# Minibinder design against a Flavobacteriales SRPBCC family protein

The target was an SRPBCC family protein from a Flavobacteriales bacterium.

Target sequence: MNSGSTAKMARRSGDRRAIALNGNNEMKDHVIERRILLPIRQKEAWDFFSTPMNLARITPEDMRFEILTEHPERPIFSGMHITYRVRPLFRVPMTWRTEIREVEAPFAFTDAQINGPFAKWEHEHSFVGTPHGIRVVDRVVYRLPFGMLGRLMHTLVVKSRVEAIFDHREKVLRAIFALK

Starting binder sequence: DRLLREMKKQLKENFKKFQERVERARRESSSSSSRRSRRRSRRRREELDQEGQQLRMMAAAILEYAAEQNQ

All structures were modelled, and every effect on binding is a prediction rather than a measurement.

## 1. N14H and M57F

In the binder, N14 on helix 1 rested against target F146, while M57 on helix 2 contacted target M94, P117, F118, L144 and V158. Set against the starting design, the double variant had superior predicted binding and became the best design so far.

H14 stayed against target F146. F57 kept target M94, P117 and V158, and exchanged F118 and L144 for P88 and L89. An aromatic ring plausibly suited this hydrophobic patch, although neither swap was tested alone.

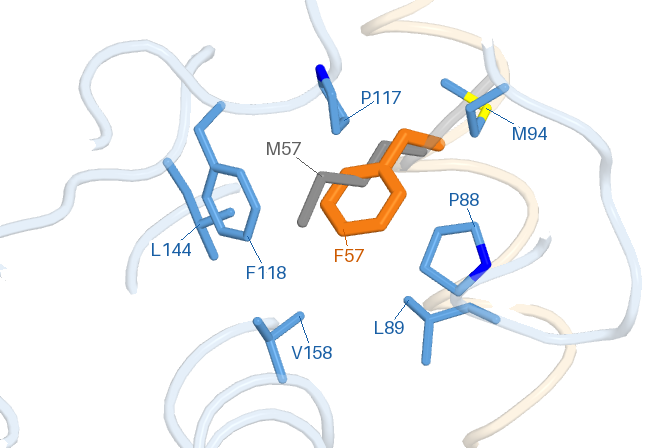
M57F beside target P88, L89, M94 and P117, with the old side chain gray, the new one orange and target residues blue. Each close-up shows one of several predicted models, with close polar atoms joined by dashes; the text follows the consensus of the predictions, so the two can differ.

## 2. A60E and A61K

Binder A60 lay against target L89 and V92, and binder A61 against target M153. With both swaps, the modelled complex seemed more loosely bound than that of the best design so far.

The binder shifted position. Its E60 formed a salt bridge with target R91, while K61 reached target V157 and sat near R91 and R161. Repulsion between the lysine and these arginines may have outweighed the new ion pair.

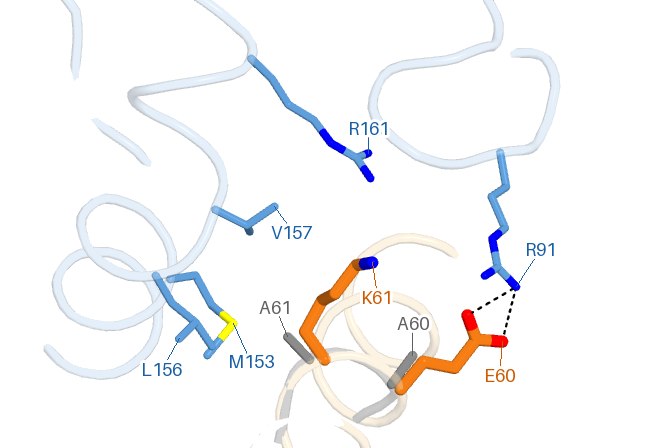
A60E and A61K near target R91, M153, V157 and R161, with the old binder superimposed on the new pose.

## 3. Q10I and F57M

Binder Q10 touched target L149, and F57 occupied the patch around target P88, L89 and M94. The sequence containing both swaps was predicted to bind about as tightly as the best design so far and was not kept.

I10 still met target L149, while M57 lost target P88 and regained F118. Either hydrophobic side chain appeared workable at position 57, so the earlier gain could not be assigned to phenylalanine alone.

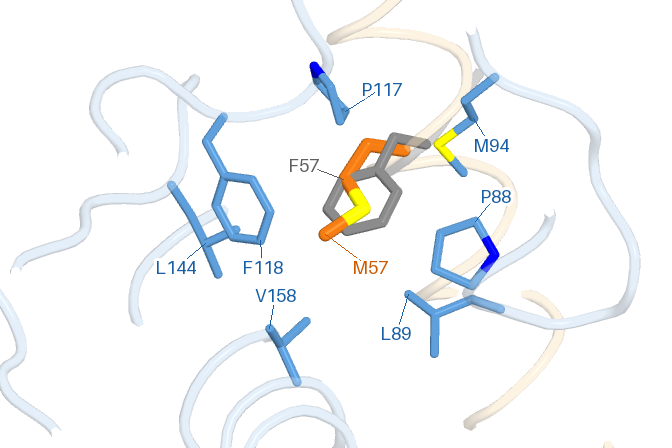
F57M among target P88, L89, M94, P117 and F118.

## 4. Q10E and A60E

These swaps replaced binder Q10, next to target L149, and A60, next to target L89 and V92. Relative to the best design so far, predicted affinity was neither raised nor lowered, and both were set aside.

E10 retained its neighbor. E60 kept both of alanine's contacts and added hydrogen bonds to the backbone of target R91 and V92. This tolerance of glutamate pointed to A61K as the likelier liability in design 2.

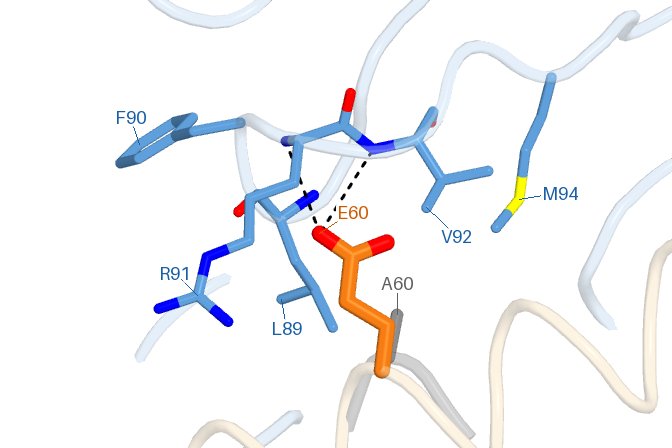
A60E beside target L89, R91 and V92.

## 5. R21K and Q50N

Binder R21 had no lasting contact with the target, whereas Q50 touched target N115 and hydrogen-bonded to the G116 backbone. The variant's computed binding was indistinguishable from that of the best design so far, which remained in place.

K21 also stayed clear of the interface, and N50 reproduced glutamine's interactions. The shorter amide apparently sufficed.

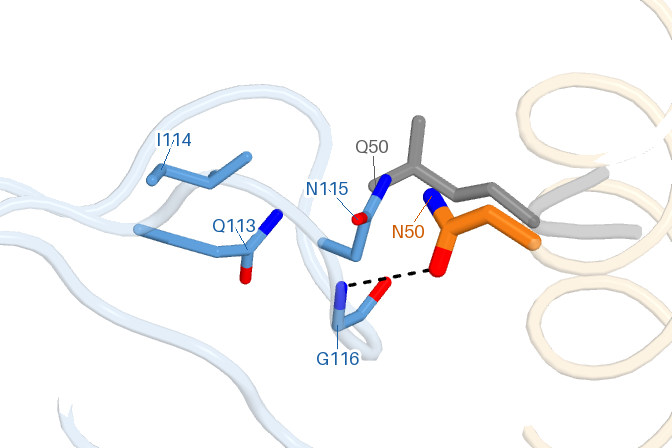
Q50N beside target N115 and G116.

## 6. Q10E and E64K

Binder Q10 bordered target L149, while E64 contacted target V157 and hydrogen-bonded to the F90 backbone. With these swaps, the modelled complex seemed just as tightly bound, leaving the best design so far unchanged.

E10 remained by target L149. K64 lost the hydrogen bond but lay along target L89, F90 and V157, where its aliphatic stem may have compensated.

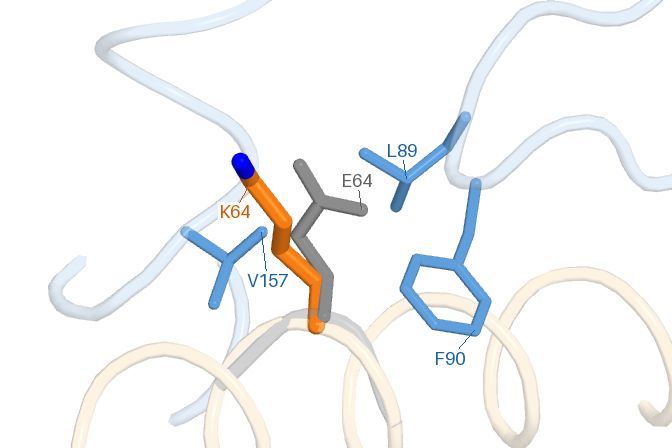
E64K beside target L89, F90 and V157.

## 7. Y65R and A67N

Binder Y65 covered target L156 and V157, and A67 only grazed target F90. The sequence containing both swaps was predicted to bind more loosely than the best design so far.

R65 kept target V157 but lost L156, while N67 remained marginal. Removing the aromatic ring from a hydrophobic helix surface was the more likely cause, although the swaps were not separated.

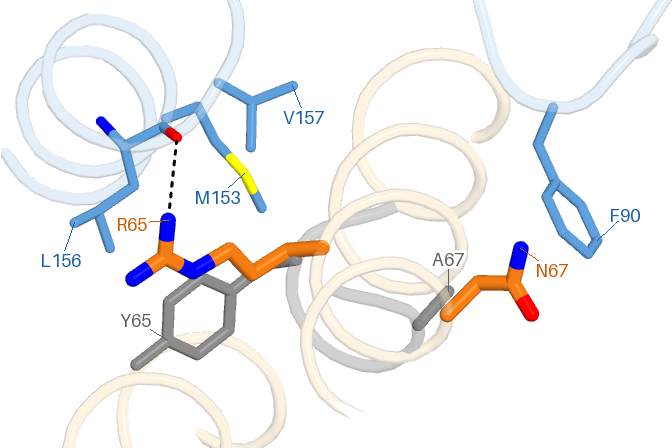
Y65R and A67N near target F90, L156 and V157.

## 8. E51F and R56V

Binder E51 lay against target F146, and R56 hydrogen-bonded to the backbone of target P93. Predicted affinity neither rose nor fell relative to the best design so far, and the pair was not retained.

F51 still touched target F146, while V56 replaced the hydrogen bond with a contact to target M94. Either that bond contributed little or the added nonpolar surface offset its loss.

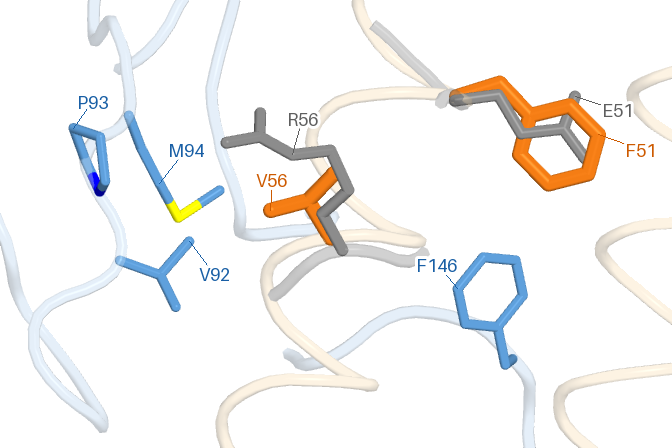
E51F and R56V near target P93, M94 and F146.

## 9. L63Y and Y65E

Binder L63 leaned on target F90, and Y65 on target L156 and V157. Compared with the best design so far, this variant had inferior predicted binding.

Y63 made no persistent contact, and E65 kept only target L156. As in design 7, a charged residue at position 65 covered less of the hydrophobic surface, suggesting a shared cause. The lost contact with target F90 may also have contributed.

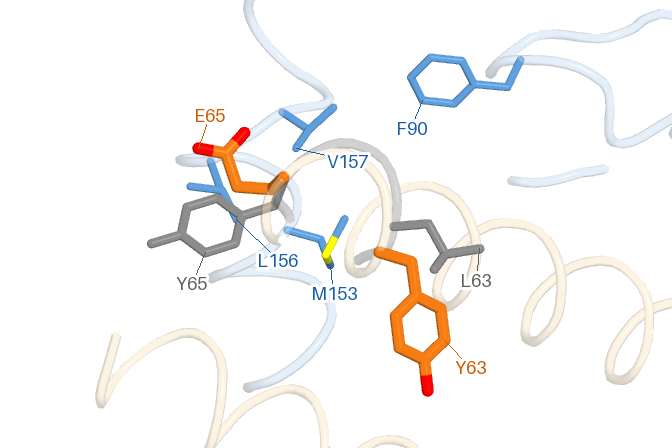
L63Y and Y65E near target F90, L156 and V157.

## 10. Q53N and L55I

Binder Q53 touched target T95 and hydrogen-bonded to its backbone, while L55 adjoined target F146. With both swaps, the modelled complex seemed as tightly bound as that of the best design so far, which was retained.

N53 hydrogen-bonded to target N115 instead, and I55 preserved the contact with target F146. One polar partner apparently substituted for another.

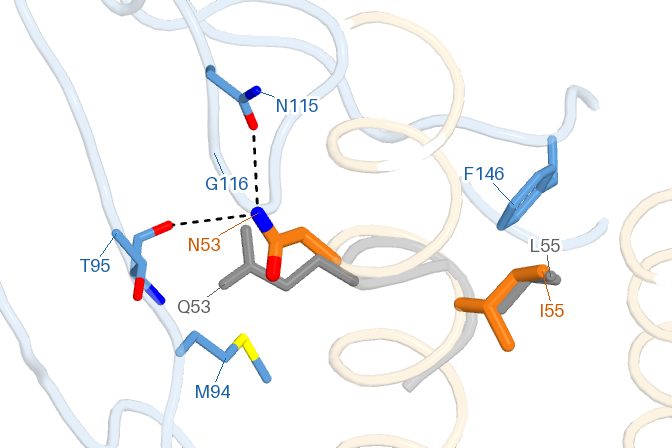
Q53N and L55I near target T95, N115 and F146.

## 11. E51A and A60L

Before these swaps, binder E51 met target F146, and A60 met target L89 and V92. The new sequence bound with essentially unchanged predicted tightness and did not displace the best design so far.

A51 only brushed target F146, and L60 had the same partners as alanine. Position 60 thus seemed to have room for a larger side chain, without any evident reward.

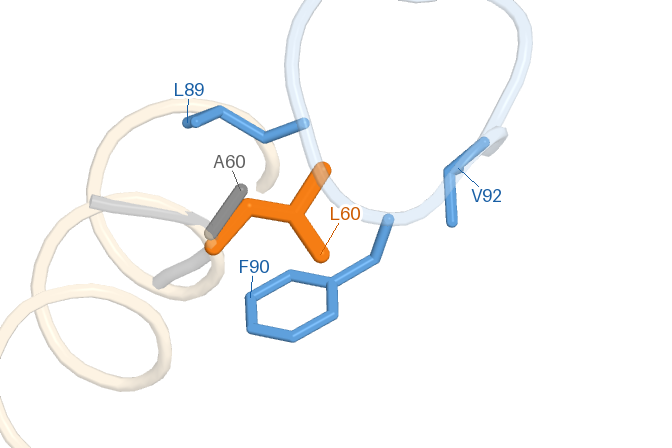
A60L beside target L89, F90 and V92.

## 12. Q50Y and R56F

Binder Q50 touched target N115 and hydrogen-bonded to the G116 backbone, while R56 bonded to the backbone of target P93. Relative to the best design so far, predicted affinity was lowered.

Y50 lay against target T95 and N115, and F56 scarcely reached target V92. Both hydrogen bonds disappeared. Since design 8 tolerated losing the bond at position 56, the change at position 50, or the combined loss, was the more plausible explanation.

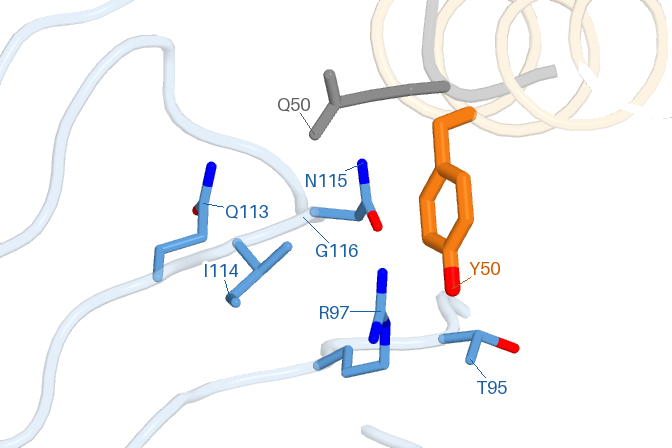
Q50Y near target T95, N115 and G116.

## 13. L55I and L63Q

Binder L55 contacted target F146, and L63 contacted target F90. The variant was indistinguishable in predicted binding from the best design so far and was set aside.

I55 held its contact, but Q63 no longer engaged the target. A new salt bridge between binder E68 and target R161 may have compensated. Still, the leucine at position 63 appeared dispensable, strengthening the case against Y65E in design 9.

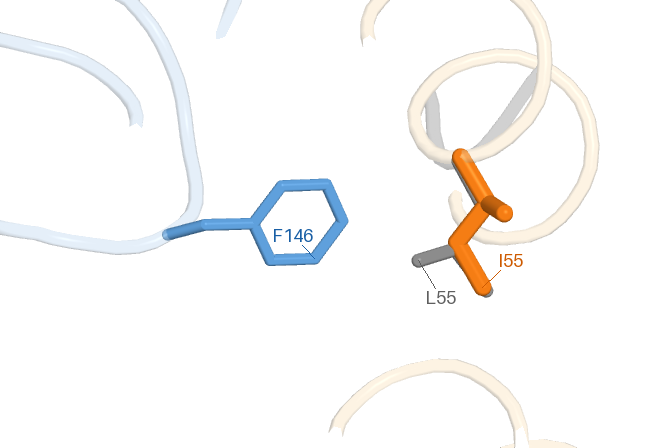
L55I beside target F146.

## 14. E46H and A61R

Binder E46 made only glancing contact with target N115, while A61 sat against target M153. With these swaps, the modelled complex seemed far more loosely bound than that of the best design so far.

H46 remained peripheral. R61 still touched target M153 but brought positive charge near R161, and binder F57 lost contact with target L89. As with lysine in design 2, repulsion and added bulk at position 61 were the likely problems.

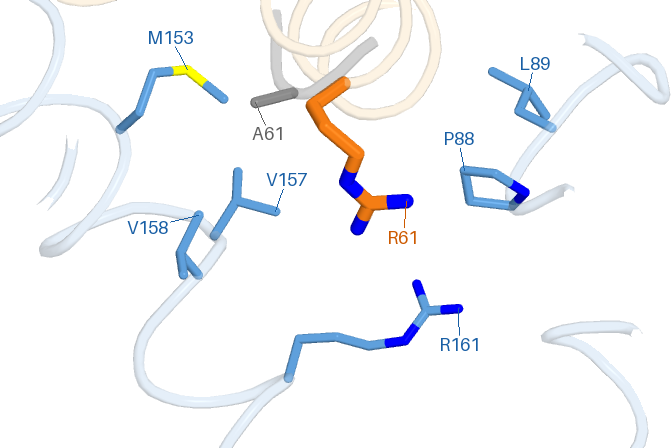
A61R near target L89, M153 and R161.

## 15. M7A and K16E

On helix 1, binder M7 contacted target L149, L152, M153 and L156, whereas K16 had no stable partner on the target. The sequence containing both swaps was predicted to bind more tightly and became the best design so far.

A7 only skimmed target L149, L152 and M153, and E16 stayed outside the interface. Binder L3 now reached target L156, and binder E64 reached target L89. The smaller side chain may have let the helices settle differently, but the contacts did not clearly explain the gain, and neither swap was isolated.

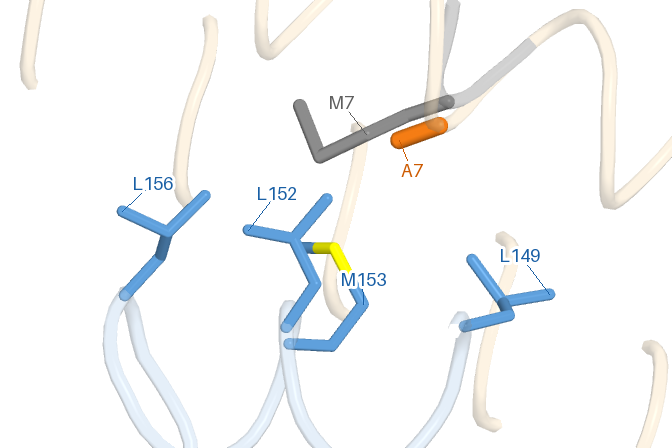
M7A near target L149, L152, M153 and L156.

## 16. Q50N and E68R

Binder Q50 engaged target N115 and the G116 backbone, while E68 lightly touched target L156. Relative to the best design so far, now design 15, predicted affinity was neither raised nor lowered, and the swaps were not kept.

N50 again preserved glutamine's interactions. R68 contacted target V157 and hydrogen-bonded to S160, but binder Q53, R56 and F57 lost contacts, possibly cancelling any benefit.

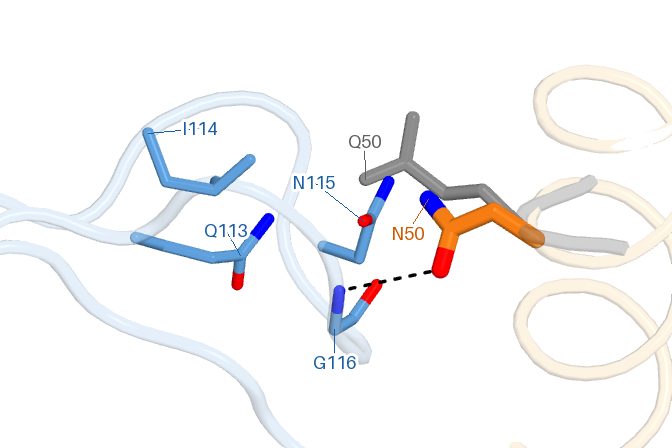
Q50N beside target N115 and G116.

## Final design and target preferences

Design 15 was the best overall. It carried N14H, M57F, M7A and K16E, and was predicted to bind more tightly than the starting design, with a confidently modelled interface.

Final binder sequence: DRLLREAKKQLKEHFEKFQERVERARRESSSSSSRRSRRRSRRRREELDQEGQQLRFMAAAILEYAAEQNQ

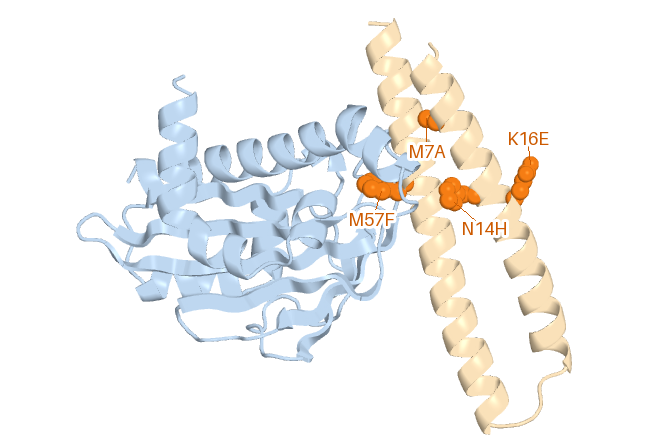
The whole final complex, with the target pale blue, the binder pale orange and the side chains that differ from the start as orange spheres.

The predictions favored a largely hydrophobic face on binder helix 2. Position 57 suited phenylalanine or methionine in the patch around target L89, M94 and P117. Position 61 favored a small residue against target M153, and position 65 an aromatic one over target L156 and V157. Binder L55, M58 and I62 supplied further nonpolar contact around target F146 and M153, although M58 and I62 were never varied.

At the polar edge, the models favored an amide at binder position 50 for the target G116 backbone. Binder Q54, also never varied, bonded to the backbone of target G116 and F118. On helix 1, H14 beside target F146 and a small residue at position 7 each accompanied a predicted gain, while binder positions 10, 51, 60 and 64 tolerated varied chemistry.

On these predictions, all from paired swaps, the changes to avoid were a long, positive side chain at binder position 61 near target R161, a charged replacement for binder Y65, and aromatic residues at binder positions 50 and 56 together.